# Mutating a minibinder against a Desulfovibrionaceae molybdenum carrier

Target, the molybdenum carrier or one domain of it: MERPAIYGSGKYKSCEKCLWTGSLSTFEEIPALIESCQLLRCPNCGELQDVKSKVFKDGRKVLPDGFTIISGGQTGVDRGALDAAIASGLPHRGWCPKGRIAEDGPIPFIYNMQEMADGQYWKRTEKNVLDSDGTLVFPGSCESRGTALTIRLAQKHGKPIAVVSLDSADAGQTVAAWINAEGVKSMNVAGPRESGAPGISARTKKFLVDLFSSMKSF

Starting binder, 65 residues: MTRREVFQKALREGLSLGLGDDAIDDDELQYLLSDAPDDADIDWTMRNMPSKRLREYIERKLEEA

Here is the predicted structure of the unmutated complex.
């Protein structure tokens, strides 16, 4: 039996090149001389790609038991995600530099962070990717710039990754569908520092709190 | 010099010459200048280099080695 329209019946897609993820309808259809050769253009990077590649469907949007937030504890998106987990009663963790170094000083101990060993702090991003079932990236102003390492490492290790704009009208539905489609139980969240995107921490927190509230009711 | 060492030297030189501006964030740069990157990481970085001038500088140095 098909679900009511309130869950949506739409499809979602991740770009083959930049991993931008959103409703399938946000990709531009490119006219083809042969009707069976339809292509889509990514709205973020312009890459042409197969209409069927990296497509997933809307489905039941329910958080798994024990759903966990992972981040590096930095200002901005990292901190907003940890704050959202705390506000939503979800567990959280993540790897941070030795000394709990962040742009606004040492990471407060209310955040359950694990410090990297001496001489390995540059591997913290990789550990957070590897310790998660999937990575959600909230990009800065117009590019996934500043998160390129996270994206590269997720791809290198074959880990699920989605790049979702907080400005997208259907961002919440997109992330919820992705969590369920990929079976994500522990989610690494990455994005710019607060200094690079003022206000992003609060926006991330609000977005995720609202998202988790909407998913827990199932 | 290994390919990684040539890449890293060229990267430092290109940035000091202003060819890349702020094309590479601090976390990515720390990773690229460490012992962690392999040839695939270097290839990916070059394919996705935002600055054409920096990419061309590094390409030339890699070819010269």
């Amino acid at each position: 039996m098909e679900r009511p329209a309130i869950y949506g019946s739409g499809k979602y897609k991740s770009c083959e090149k930049c991993l931008w993820t959103g409703s399938l309808s946000t990709f531009e259809e490119i006219p083809a001389l042969i009707e069976s050769c339809q292509l889509l253009r990514c709205p973020n990077c312009g890459e042409l790609q197969d209409v069927k590649s990296k497509v997933f469907k809307d489905g039941r949007k329910v958080l798994p038991d024990g759903f966990t937030i992972i981040s590096g504890g930095q200002t901005g998106v990292d901190r907003g995600a940890l704050d959202a987990a705390i506000a939503s009663g979800l567990p959280h963790r993540g790897w941070c530099p030795k000394g709990r170094i962040a742009e606004d000083g040492p990471i407060p101990f209310i955040y359950n962070m694990q410090e990297m060993a001496d001489g390995q702090y540059w591997k913290r991003t990789e550990k957070n990717v590897l310790d998660s079932d999937g990575t959600l990236v909230f990009p800065g102003s117009c590019e996934s710039r500043g998160t390129a390492l996270t994206i590269r490492l997720a791809q290198k290790h074959g880990k699920p990754i989605a790049v979702v704009s907080l400005d997208s009208a259907d961002a919440g539905q997109t992330v919820a569908a992705w969590i369920n489609a990929e079976g994500v139980k522990s989610m690494n969240v990455a994005g710019p520092r607060e200094s690079g995107a003022p206000g992003i921490s609060a926006r991330t927190k609000k977005f995720l709190v609202d998202l988790f509230s909407s998913m827990k009711s199932f | 010099m290994t390919r990684r060492e040539v890449f890293q030297k060229a990267l430092r030189e290109g940035l000091s010459l202003g060819l890349g501006d702020d094309a590479i964030d601090d976390d990515e740069l720390q990773y690229l200048l460490s012992d962690a990157p392999d040839d695939a990481d270097i290839d990916w970085t070059m394919r996705n280099m935002p600055s054409k001038r920096l990419r061309e500088y590094i390409e030339r140095k890699l070819e010269e080695a």

The site examined lay on a largely helical part of the target. One stretch carried Tyr121, Trp122, Thr125 and Glu126. Another ran from the loop residue Arg145 into a helix bearing Leu149, Arg152, Leu153, Gln155 and Lys156.

All structures were computed, and each mutation's effect was inferred from a predicted interface rather than measured. Every mutation was made in the binder, and each mutant was built from and compared with the reference, the best design up to that point. The first reference was the starting binder, which could not be placed on the target with confidence.

## Serine in place of Asp22, tyrosine in place of Ile24, alanine in place of Asp38

The first mutant changed three loop residues, none with a known partner on the target, removing two negative charges and adding an aromatic ring. The combination was predicted to be deleterious. Its placement was also uncertain, so no contact explained the result, and no single mutation could be blamed.

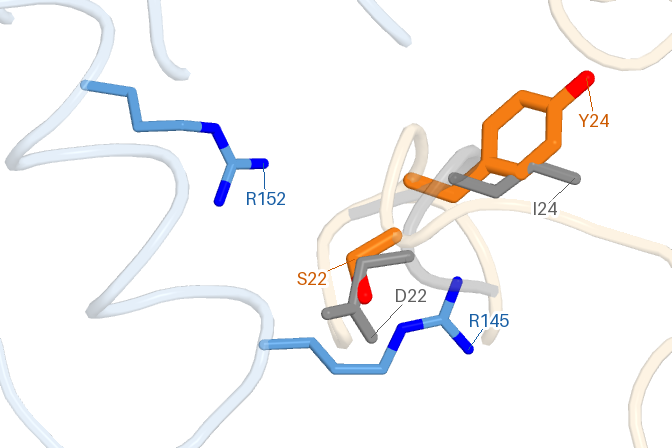
Ser22 and Tyr24 (new side chains, orange) with Asp22 and Ile24 (old, gray) and target Arg145 and Arg152 (blue), the old binder overlaid on the new pose. Each close-up shows one of several predicted models, with close polar atoms joined by dashes; only those that persist from model to model count as bonds in the text.

## Isoleucine in place of Tyr31

Tyr31, in the binder's second helix, had no reliable contacts at this stage. Exchanging its flat ring for a branched aliphatic side chain reduced predicted binding. The binder still lacked a settled position, leaving the cause open.

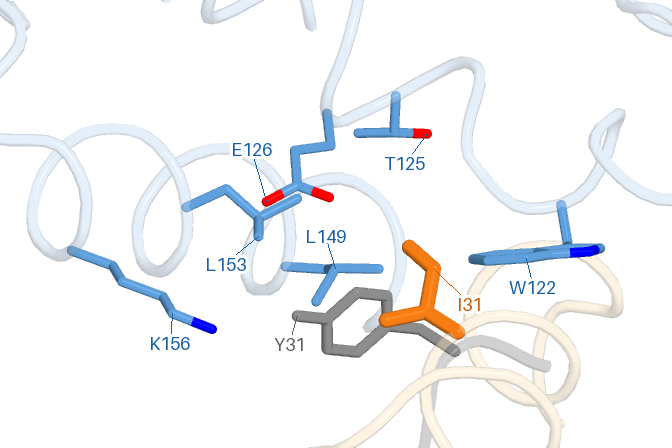
Isoleucine in place of Tyr31, with target Trp122, Thr125, Glu126, Leu149, Leu153 and Lys156.

## Serine in place of Asp27

Asp27, a turn earlier in that helix, likewise had no established partner. Serine, which is smaller and uncharged, made a poorer predicted binder. Neither model was dependable enough to show whether size or charge mattered.

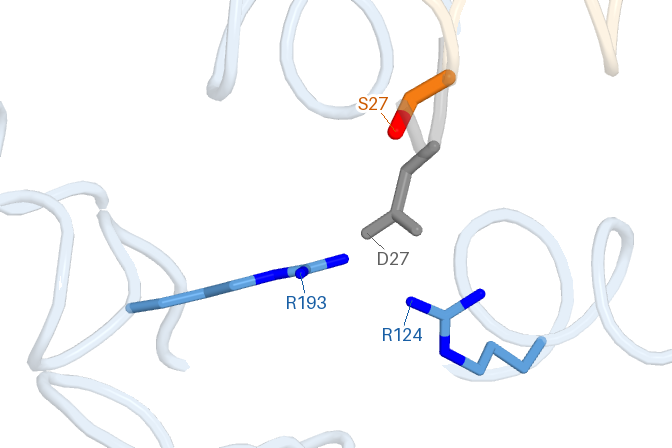
Serine in place of Asp27, with target Arg124 and Arg193.

## Proline in place of Ser34

Ser34 sat in the loop after the second helix, with no contacts that could be trusted. With proline there, predicted affinity decreased. Proline restricts the backbone and lacks an amide hydrogen, but the uncertain model could not tie either property to the loss.

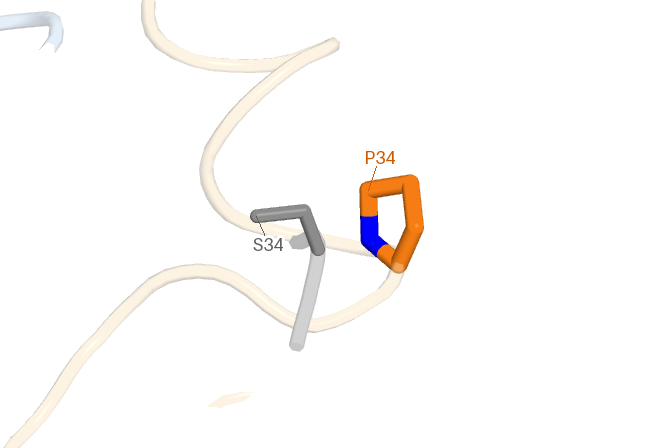
Proline in place of Ser34, with the old binder overlaid on the new pose and no target residue near enough to draw.

## Glutamine in place of Ala23 and Asp38, phenylalanine in place of Asp41

Ala23 and Asp38 lay in loops and Asp41 in the third helix, all without defined partners. Together, the mutations were predicted to be deleterious. No credible docking emerged, and their separate effects could not be untangled.

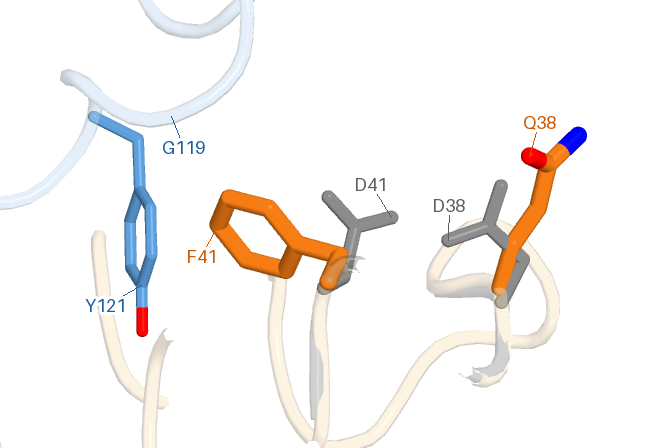
Phenylalanine in place of Asp41 and glutamine in place of Asp38, with target Gly119 and Tyr121, the old binder overlaid on the new pose.

## Arginine in place of Asp41

This mutant reversed the charge at position 41, whose contacts were still unknown. Predicted binding was reduced. A positive charge might suit a site rich in arginine and lysine poorly, although the binder's position remained too doubtful to confirm that.

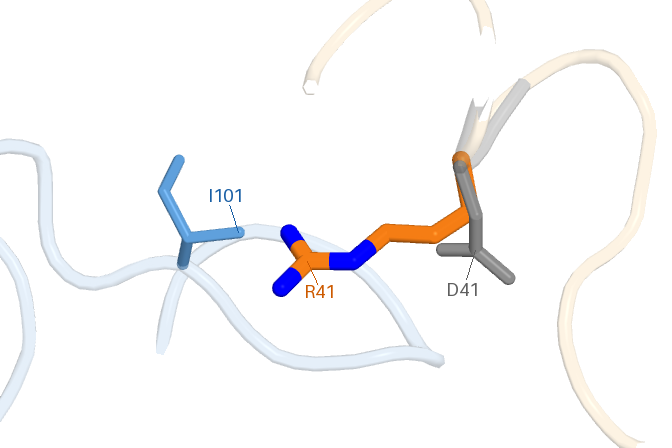
Arginine in place of Asp41, with target Ile101, the old binder overlaid on the new pose.

## Asparagine in place of Asp22 and Asp41, glycine in place of Asp25

Three aspartates without assigned contacts, two in a loop and one in the third helix, became neutral residues. The result was a poorer predicted binder, again with no reliable placement. Lost negative charge was one possible cause, and added flexibility from glycine another. The starting binder remained the reference.

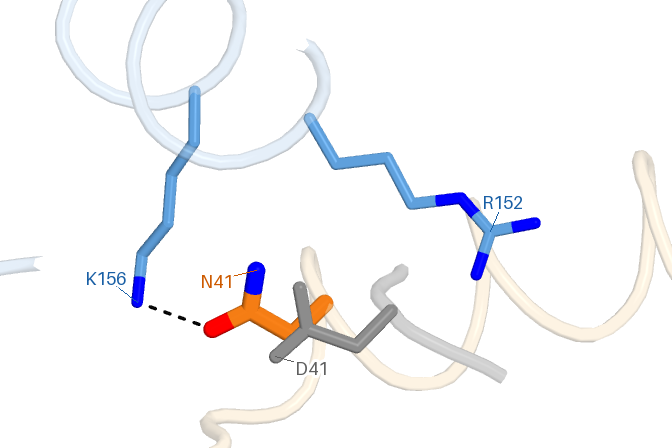
Asparagine in place of Asp41, with target Arg152 and Lys156.

## Phenylalanine in place of Ile24

Ile24, in the loop before the second helix, had no identifiable partner. Putting phenylalanine there greatly increased predicted affinity, and this mutant became the reference.

The binder now docked confidently, with its Asp27, Gln30, Tyr31 and Ala36 gathered around target Trp122. Yet Phe24 itself only grazed target Arg145, too little to explain the gain. The ring may have acted indirectly by steadying the loop. The similar tyrosine had been tried here only alongside two other mutations, so that result said little about the ring itself.

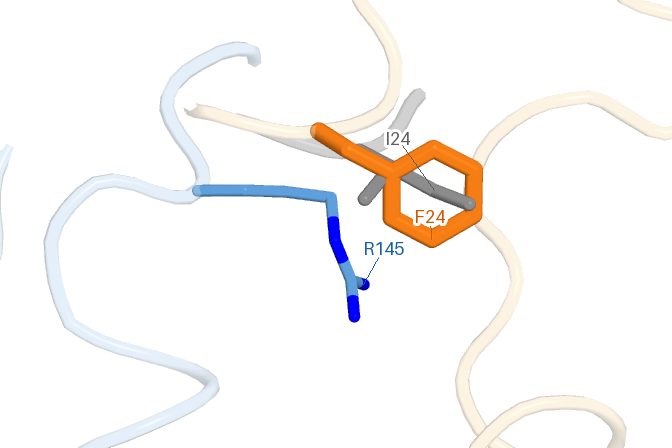
Phenylalanine in place of Ile24, with target Arg145.

## Histidine in place of Tyr31

In the new reference, Tyr31 rested against target Trp122, Leu149 and Leu153 and formed a hydrogen bond with target Lys156. Histidine was predicted to be strongly deleterious. The binder no longer had a well-defined position, probably because a smaller, more polar ring covered this hydrophobic patch poorly.

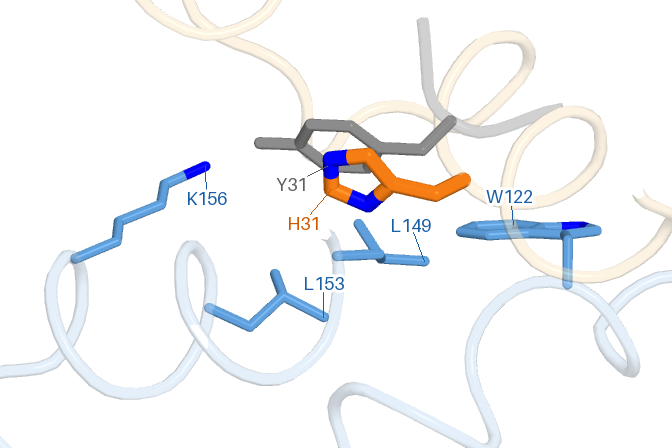
Histidine in place of Tyr31, with target Trp122, Leu149, Leu153 and Lys156.

## Glutamate in place of Gln30

Gln30, in the second helix, lay against target Trp122 and hydrogen-bonded to the backbone of target Tyr121. With glutamate, predicted binding fell sharply, and confidence in the docking was lost.

The two side chains have nearly the same shape, but glutamate normally cannot donate a hydrogen bond. It may have lost the backbone link while pressing a charge against the tryptophan ring.

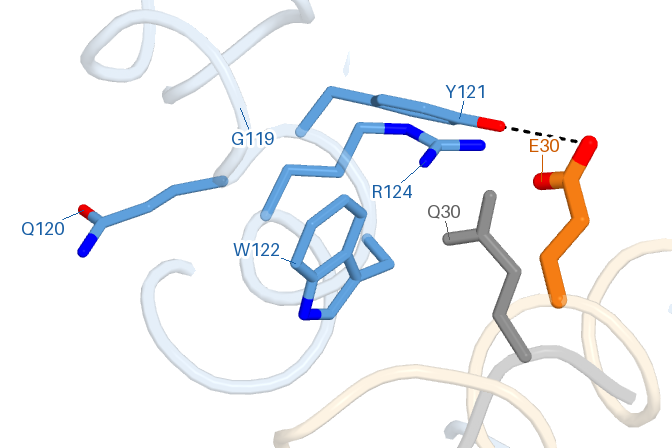
Glutamate in place of Gln30, with target Gly119, Gln120, Tyr121, Trp122 and Arg124.

## Phenylalanine in place of Tyr31

This mutation removed only the hydroxyl through which Tyr31 could bond to target Lys156, leaving the ring that met the hydrophobic patch. It was predicted to be neutral, and the reference kept tyrosine.

Phe31 still contacted target Trp122 and Leu149, though no longer Leu153 or Lys156. Alongside the histidine and isoleucine results, this suggested that a large hydrophobic ring mattered more than the hydrogen bond.

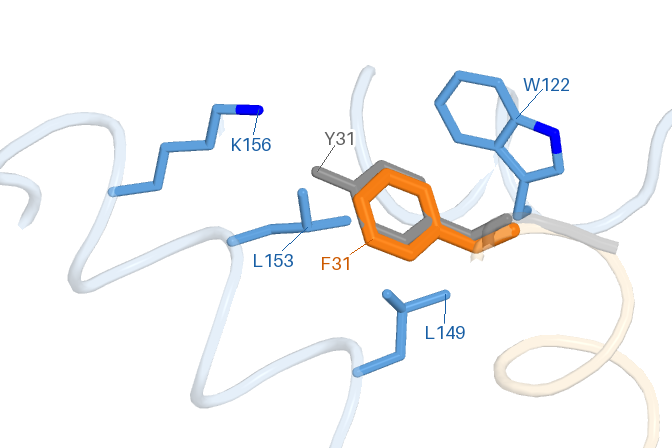
Phenylalanine in place of Tyr31, with target Trp122, Leu149, Leu153 and Lys156.

## Glutamine in place of Asp26

Asp26, early in the second helix, made only a glancing contact with target Arg193. Glutamine left predicted binding essentially unchanged and was not carried forward. It found no lasting partner, and the binder's neighboring Asp27 lost a hydrogen bond to target Thr125. Position 26 appeared to be peripheral.

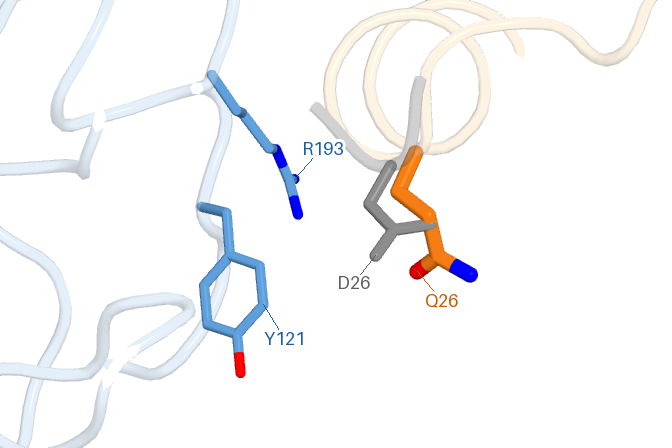
Glutamine in place of Asp26, with target Tyr121 and Arg193.

## Glycine in place of Ala23, glutamate in place of Asp27, arginine in place of Ala36

The backbone of Ala23 hydrogen-bonded to target Arg145. Asp27 touched target Trp122, formed a salt bridge with Arg124 and hydrogen-bonded to Thr125. Ala36, in a loop, also leaned on target Trp122. Changing all three improved predicted binding, and the triple mutant became the reference.

Gly23 preserved the backbone bond. Glu27 gave up the salt bridge but kept the bond to target Thr125, added one to the backbone of Trp122, and nestled against Tyr121, Trp122 and Leu149. Arg36 stayed on target Trp122 and formed a salt bridge with Glu126, although it also came near the like charge of Lys156. The reach of the longer side chains plausibly helped, but no mutation was tested alone, so the credit belonged to the set.

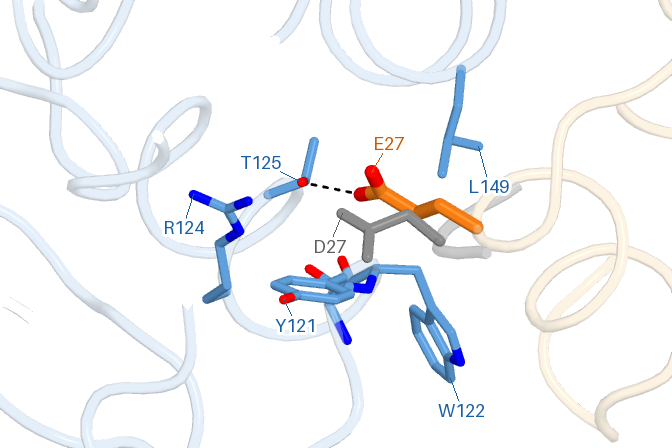
Glutamate in place of Asp27, with target Tyr121, Trp122, Arg124, Thr125 and Leu149.

## Glutamate in place of Asp22

The loop residue Asp22 only brushed target Arg145. Lengthening it by one methylene was predicted to be neutral, so the reference stood. Glu22 made no persistent contact with the target, suggesting that extra reach had little value at this edge of the site.

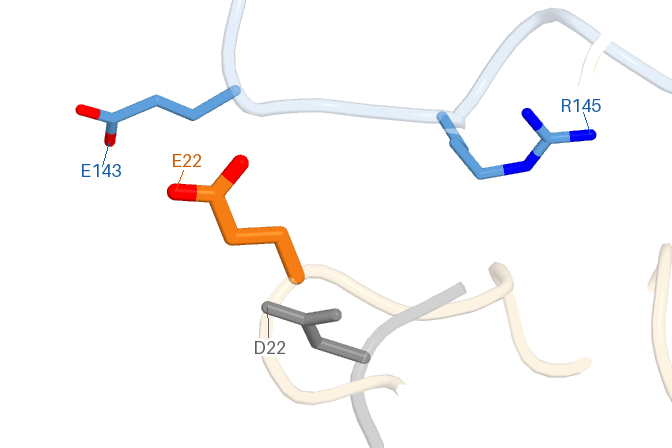
Glutamate in place of Asp22, with target Glu143 and Arg145.

## Tryptophan in place of Ala40

Ala40, in the third helix, made scant contact with target Arg152. Tryptophan increased predicted affinity and was retained.

The indole lay against target Arg152, Gln155 and Lys156, whose long side chains offer aliphatic surface and, for the charged two, possible cation–π interactions. Target Arg152 also gained a salt bridge with binder Glu28 and packing from Tyr31 and Leu32. Binder Arg36 was no longer close to target Lys156, while binder Trp44 lost contact with target Ala148. The benefit probably came from both the added surface and this rearrangement.

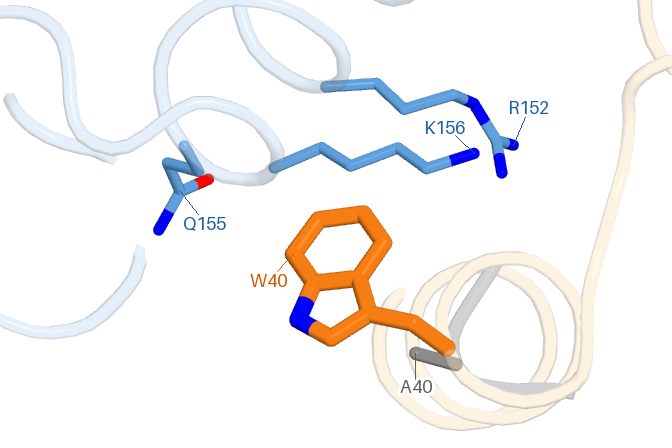
Tryptophan in place of Ala40, with target Arg152, Gln155 and Lys156.

## The resulting design

The Trp40 mutant was the best design overall, a far better predicted binder than the start, with a confidently modelled interface. It carried Gly23, Phe24, Glu27, Arg36 and Trp40.

Final binder: MTRREVFQKALREGLSLGLGDDGFDDEELQYLLSDRPDDWDIDWTMRNMPSKRLREYIERKLEEA

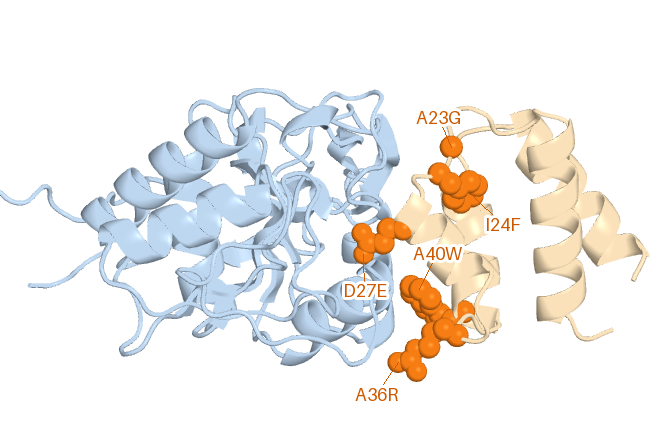
The final complex, with the target pale blue, the binder pale orange and the side chains that differ from the start as orange spheres.

## What this target wants from a binder

The predictions favored covering the target's hydrophobic patch of Trp122, Leu149 and Leu153 with a large ring, tyrosine or phenylalanine, at binder position 31. Beside it, they preferred neutral glutamine to glutamate at 30. Glutamate at 27 and arginine at 36, favored as a set with glycine at 23, flanked target Trp122 and reached its Thr125 and Glu126.

Along the target's basic stretch, the favored design combined aromatic bulk with acids. Binder Trp40 and Trp44 lay against target Arg152, while binder Glu28 formed salt bridges with target Arg145 and Arg152, Asp38 with Lys156, and Asp41 with Arg152 and Lys156. Those acids' roles rested mainly on the final model, although every early mutant lacking Asp38 or Asp41 was a poorer predicted binder. Phenylalanine at 24 brought a large predicted gain despite making almost no contact, whereas positions 22 and 26 tolerated the single mutations tried there.

The predictions argued most strongly against histidine at 31 and glutamate at 30. With less certainty, since those models had no settled placement, they also disfavored isoleucine at 31, serine at 27, proline at 34 and arginine at 41.